A tryptophan is the only aromatic residue in the site studied here, where aliphatic side chains lie among scattered arginines and acids. The target is a nucleotidyltransferase family protein from an Acidimicrobiaceae bacterium, possibly a single domain of it. The binder is a 63-residue minibinder with two helices joined by a loop.

Target sequence: MAEAVCVLAAGVGSRFKGSTPKLRTIFRGKELVRWSLEAALAVPAEEHFVVVGGTEIGDLIPKGFEVLENDRYQSGMASSVMVAIEEARLKGLNAITIGLGDQPGIDARCWTSVFVSRTSPITVATYDGKRRNPVRLAESVWGLMPAVGDLGARELISSHPELVAEVACDAEPFDIDTLEDLEIWR

Starting binder: MSEEERERRERFREMIIKAIGLMMENDDFDLLDDAANALVLWEKGEKEEAEELAEEIIEELEQ

A model of the two together, with the target as the first chain:
């Protein structure tokens, strides 16, 4: 059983009005995207993906990540999720845990807690009871192909009475979307 | 299975992924249980109802 974690980093940060691209802007001593990348890398997954597109961040990506290019990043985040899932399908992975490159407050403990949760085909983090990223999607959600007869998605869903599980995290779940956010969270 | 059936399944899979991606982008997962219900409907063979629910979710998220 093999799984991936994936950081979505393909957006351009159009609401971010700084002269430096959002994901490259220094936050608490290092580039914004590095917080998410380093937290995700600490997860003991078989594969680590980062989806890139609108911002050049290749020099910021630590060893251990496979870089996935999203040429359609302008169509929105769903296209980046699809890129990640297609790679997981090609590798025959059993699940993928996906989070955002602009949420530096989501730490490795939260990523790992979501990654290890196996009770449901969909797992979502919560912070003070509110559902937020990251999200784990088992192959039964994005595969929808019965492998042999009905052994795949049907068997997983029928053996799990809850399709969505929550994992409580005590990290501070903030996004950096504007210059004001940098000052608020510094 | 037929090519038409395979394409229908792939289209539905893409709808579910799109809905989840919109929830991630909007930072709002209030409709996540509805997406899960669409998966249940699909597994039960209620494919038209599953597709209609997925479309409704996407439309609401795109408002």

All structures and outcomes here come from computation, and none has been measured in an experiment.

At the start, the binder's first helix runs across the target's M77, V81, M82 and I85 and reaches the tryptophan, W142. Its loop sits by the target's R131, R132 and N133, and its second helix covers the target's I122, V141 and L163. Every swap is in the binder, and each mutant is built on and compared with the current lead, initially the starting design.

## Mutant 1: position 43

What happens when E43A trims a glutamate on the second helix to alanine?

Result: The mutant ranks far lower. Binder E43 rests against the target's A153, with no salt bridge to lose. The mutant cannot be placed reliably on the target, so the new contacts are unknown, and the modest old one does not explain the drop.

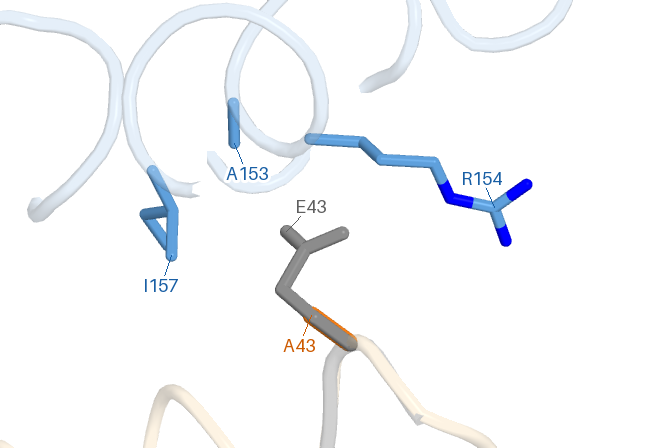
E43A overlaid on the earlier pose near target A153, R154 and I157, with the old side chain gray, the new one orange and target residues blue. Only one of the repeated predictions is pictured each time, with dashes for its possible hydrogen bonds; a bond that most other predictions lack is treated as absent in the text.

## Mutant 2: positions 24 and 43

How does M24F/E43S fare, with a ring on the first helix and a small polar residue on the second?

Result: A large predicted loss. In the lead, binder M24 lies against the target's I98 and N133, and E43 meets the target's A153. No dependable pose emerges for the mutant. A rigid ring may fit poorly where methionine can bend, but either swap could be responsible.

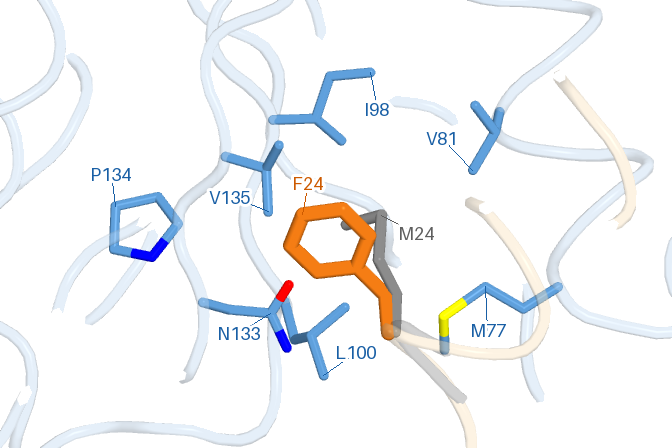
M24F overlaid on the earlier pose, with target I98, L100, N133 and V135.

## Mutant 3: positions 27 and 43

D27E/E43R lengthens an acid in the loop and reverses a charge on the second helix. What follows?

Result: The pair is expected to reduce affinity sharply. Binder D27 forms a salt bridge with the target's R132 but also sits near the target's D175, a like charge. Glutamate keeps that conflict, while arginine puts a long, charged chain where the lead touches the target's A153. The mutant's placement is uncertain, and the two effects cannot be separated.

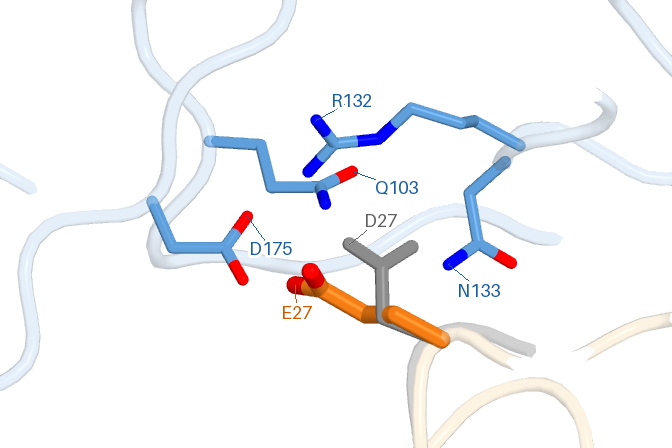
D27E overlaid on the earlier pose beside target Q103, R132, N133 and D175.

## Mutant 4: positions 9 and 43

What does R9L/E43A do, combining a leucine on the first helix with the alanine of mutant 1?

Result: It ranks higher and becomes the current lead, with both swaps carried forward. Binder R9 touches the target's L144, whereas L9 reaches both L144 and M145. Binder A43 keeps the contact with the target's A153.

This mutant differs from mutant 1 only by R9L, so leucine makes the difference when A43 is present. Plausibly, a nonpolar side chain suits that greasy target loop better than a charged one. Whether A43 itself helps remains unknown.

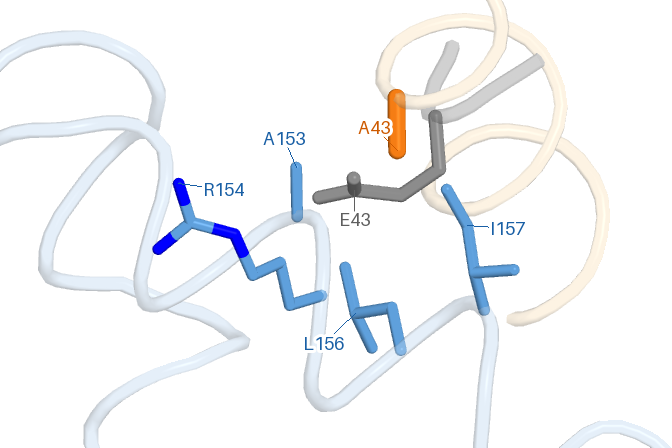
E43A with target A153, R154, L156 and I157.

## Mutant 5: position 33

What is the effect of D33P, a proline early in the second helix?

Result: The mutant ranks lower. Binder D33 forms a salt bridge with the target's R131, which proline can only lean against. Elsewhere, binder F29 gains a backbone hydrogen bond to that arginine and binder M24 reaches the target's L8, while binder M1 and L9 lose the target's P146 and M145, respectively. The missing charge pair is a likely cause, though proline may also strain the helix.

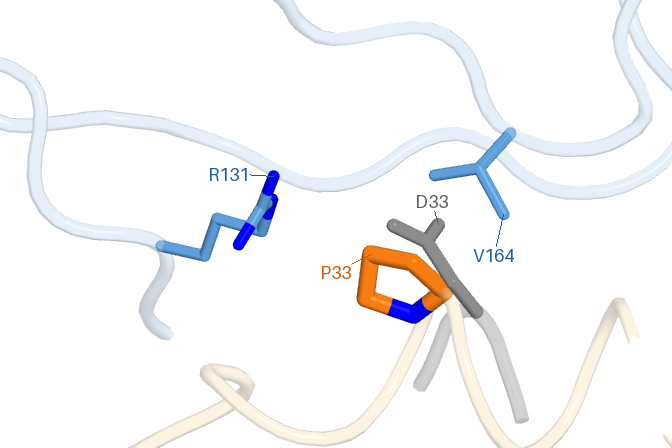
D33P beside target R131 and V164.

## Mutant 6: positions 17 and 29

I17S/F29Y adds hydroxyl groups to the first helix and the loop. How does the design respond?

Result: Predicted affinity falls steeply. Binder I17 covers the target's V81, M82 and I85, while F29 nestles among the target's V124, R131, R132, N133 and V135. The mutant has no trustworthy pose. Serine offers little to a hydrophobic patch, and tyrosine's hydroxyl needs space and a partner, so both swaps are suspects.

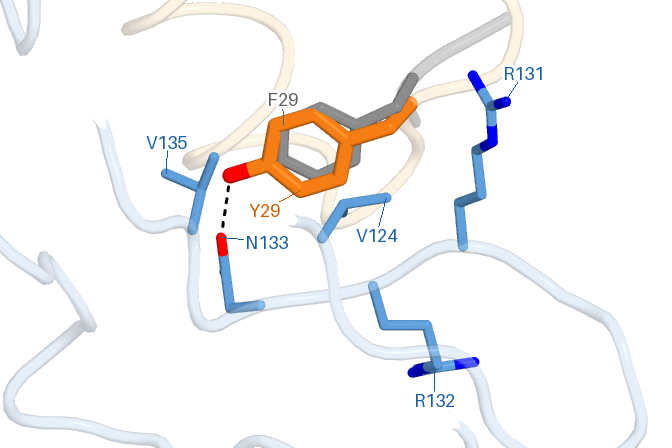
F29Y with target V124, R131, R132, N133 and V135.

## Mutant 7: position 32

How does L32R, an arginine on the second helix, compare with the lead?

Result: It ranks much lower. Binder L32 sits on the target's I122, V124 and V164, a nonpolar strand surface. The mutant adopts a different pose, with R32 against the target's R109 despite their like charges. The original patch probably cannot accommodate a buried charge.

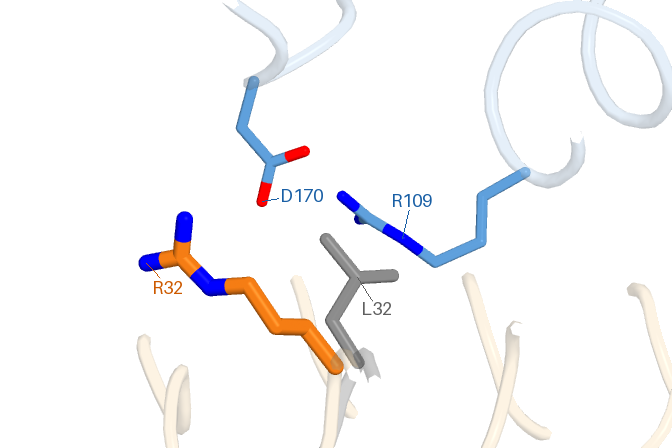
L32R near target R109 and D170, with the old binder overlaid on the new pose.

## Mutant 8: positions 24 and 27

What comes of M24F/D27K, pairing phenylalanine on the first helix with lysine in the loop?

Result: The predicted loss is large. In the lead, binder M24 touches the target's I98 and N133, with a backbone hydrogen bond to the latter. Binder D27 hydrogen-bonds to the target's Q103 and N133 and pairs with its R132.

Lysine might suit the target's D175 but could repel R132, and no reliable pose settles the matter. Both mutants containing F24 fare badly, although neither tests it alone.

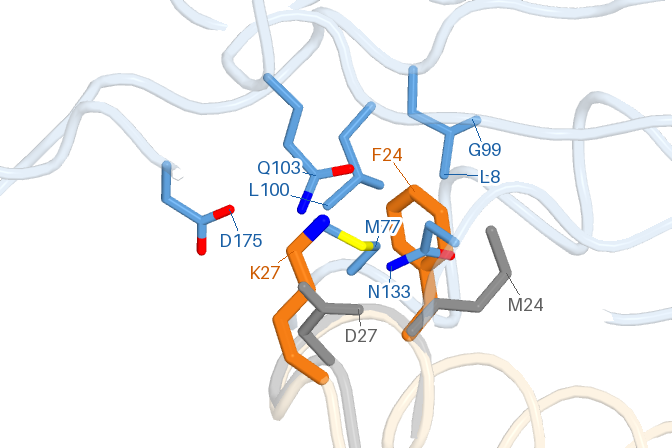
M24F/D27K overlaid on the earlier pose, with target M77, L100, Q103, N133 and D175.

## Mutant 9: positions 14 and 21

E14D/G21L shortens one first-helix residue and enlarges another. What is the net effect?

Result: The mutant ranks far below the lead. Binder E14 rests on the target's M82, but D14 holds no lasting contact. Binder G21 only grazes the target's M77, A78 and V81, while L21 presses against A78 and V81.

The pose shifts: binder I17 loses the target's V81 and M82, and binder M1 loses the target's P146. Leucine may wedge the helix away, though the shorter acid could also contribute.

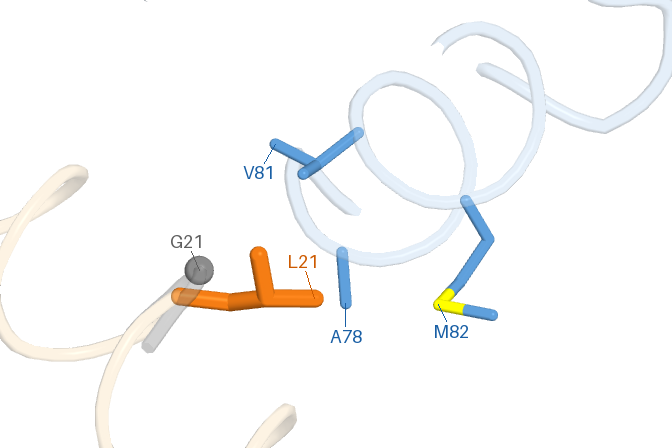
G21L beside target A78, V81 and M82.

## Mutant 10: positions 17 and 39

Where does I17T/L39M rank, with one swap on each helix?

Result: Far lower than the lead. Threonine keeps the branching of binder I17 but brings a hydroxyl to the target's V81, M82 and I85. Methionine replaces binder L39, which contacts the target's V141, with a more flexible chain. The mutant's position is unresolved, so polarity at 17 is only a plausible explanation.

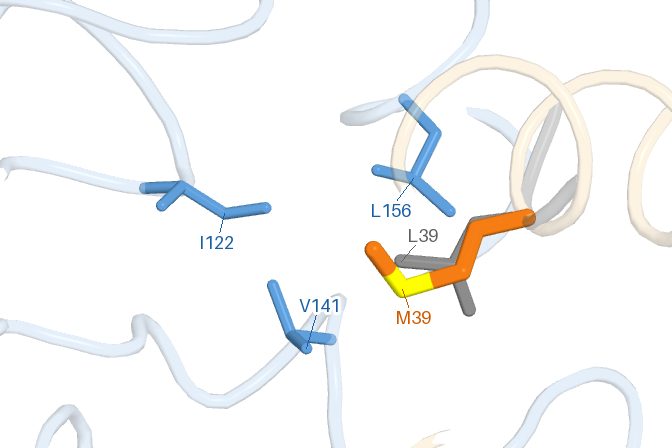
L39M overlaid on the earlier pose, with target I122, V141 and L156.

## Mutant 11: positions 18 and 29

What if K18V/F29S shrinks side chains on the first helix and in the loop?

Result: A steep reduction in affinity is expected. Binder K18 lies against the target's A78, while F29 spans the target's V124, V135 and the stretch from R131 to N133. The model cannot seat the mutant with confidence. Removing the ring probably sacrifices more, but valine, a poor helix former, may share the blame.

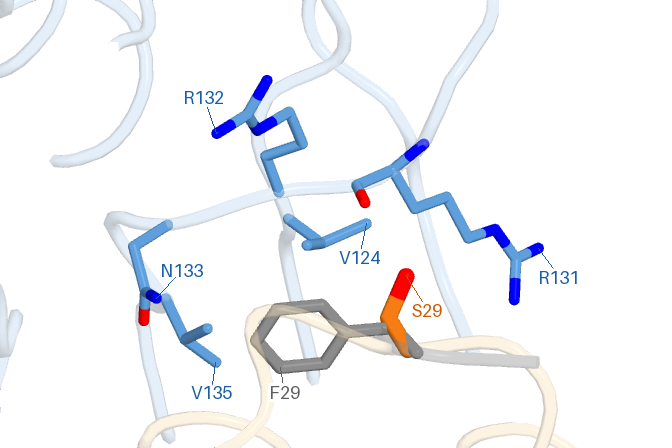
F29S overlaid on the earlier pose among target V124, R131, R132, N133 and V135.

## Mutant 12: position 27

What happens when D27Y replaces the loop's aspartate with tyrosine?

Result: This is a predicted gain, and the current lead is now R9L/D27Y/E43A. Binder D27 has a salt bridge to the target's R132 and hydrogen bonds to Q103 and N133, but lies near the like-charged D175. Y27 gives these up, lying against the target's L100 and D175 and hydrogen-bonding to D175. Binder M24 also loses its backbone bond to the target's N133, and binder F29 no longer touches that residue.

Turning a repulsion into a hydrogen bond while covering a leucine seems to outweigh those losses. Neither the glutamate nor the lysine tried here offers that combination of ring and hydroxyl.

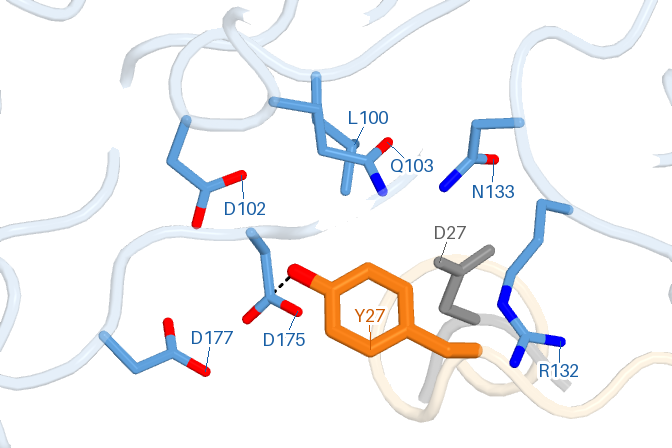
D27Y with target L100, Q103, R132, N133 and D175.

## Mutant 13: position 10

How does E10R, a charge reversal on the first helix, affect the design?

Result: The mutant ranks much lower. Binder E10 has no persistent target contact in the lead, and R10 gains one with the target's L144, so contacts alone do not explain the drop. In the starting design, however, E10 pairs with the target's R89. Another positive charge near that arginine and the binder's own R13 may be unfavorable.

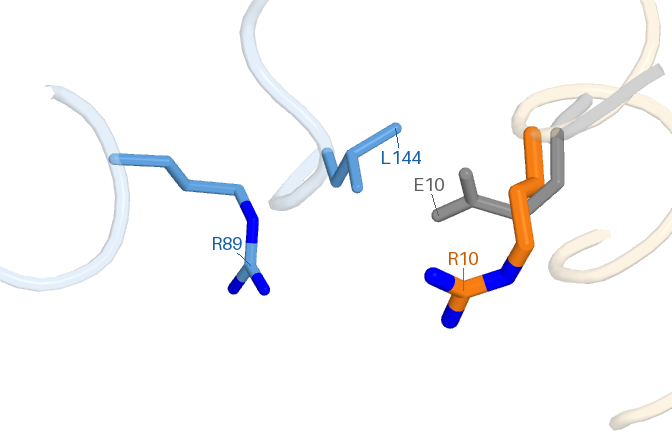
E10R beside target R89 and L144.

## Mutant 14: position 39

What does L39Y do, placing an aromatic ring on the second helix?

Result: It is expected to reduce affinity greatly. Binder L39 sits against the target's V141, which Y39 merely brushes. Binder R13 also loses the target's W142, and binder A43 loses the target's I157. The larger, stiffer side chain appears to fit poorly and disturb both helices' contacts.

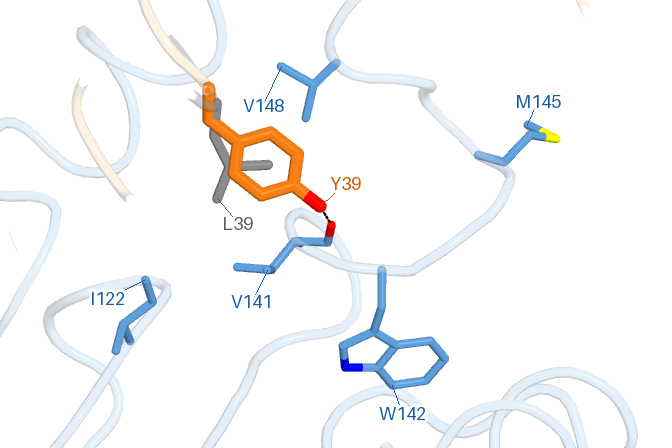
L39Y with target I122, V141, W142 and M145.

## Mutant 15: positions 17 and 29

How does I17K/F29Y fare, with lysine on the first helix and tyrosine in the loop?

Result: Another large predicted loss. Lysine brings a charge to where binder I17 covers the target's V81, M82 and I85. Tyrosine adds a hydroxyl where binder F29 meets the target's V124, R131, R132 and V135. No credible pose is found. Every replacement tried at 17 is more polar and accompanies a large drop, but each comes with a second swap.

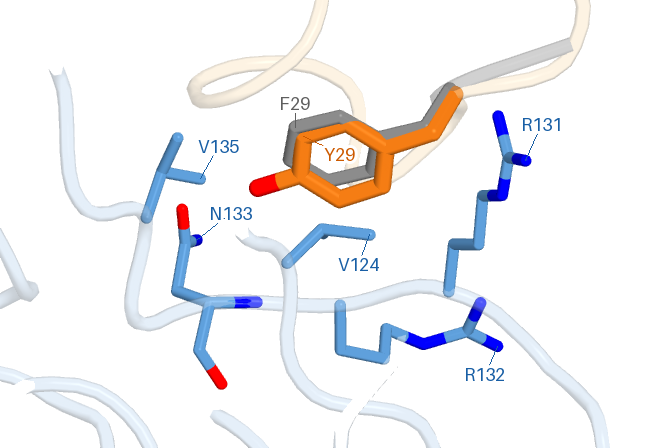
F29Y overlaid on the earlier pose, with target V124, R131, R132, N133 and V135.

## What this target wants

The best design is mutant 12, R9L/D27Y/E43A. It ranks far higher than the start, and its interface is predicted with confidence.

Final binder: MSEEERERLERFREMIIKAIGLMMENYDFDLLDDAANALVLWAKGEKEEAEELAEEIIEELEQ

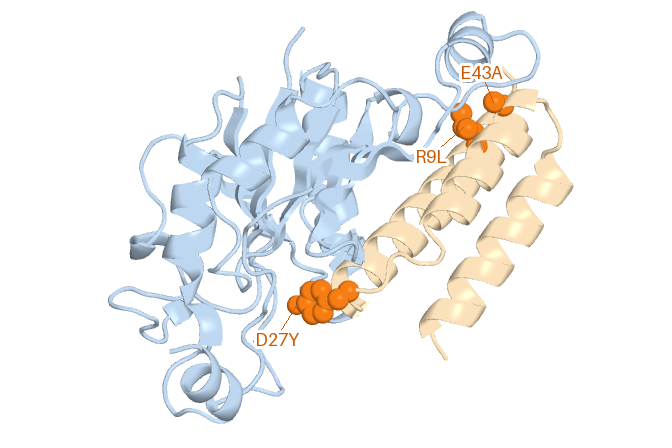
The final complex, with the target pale blue, the binder pale orange and the side chains that differ from the start shown as orange spheres.

The predictions favor a hydrophobic face on both helices. Single swaps support leucine at binder position 32, on the target's I122, V124 and V164, and at 39, on the target's V141. Leucine is also preferred at 9, by the target's L144, at least alongside A43. Paired swaps suggest, less firmly, keeping binder I17 on the target's V81, M82 and I85, flexible M24 by the target's I98, and F29 between the target's V124 and R132.

Among polar groups, the predictions favor binder Y27 by the target's L100 and D175, binder D33 opposite the target's R131, and glutamate over arginine at 10. Binder R13 retains a salt bridge to the target's E86 but is never varied, and the best residue at 43 is unsettled.

The predictions argue against charge at 32, a bulky ring at 39 and proline at 33, and more tentatively against polarity at 17, a small side chain at 29 or a large one at 21.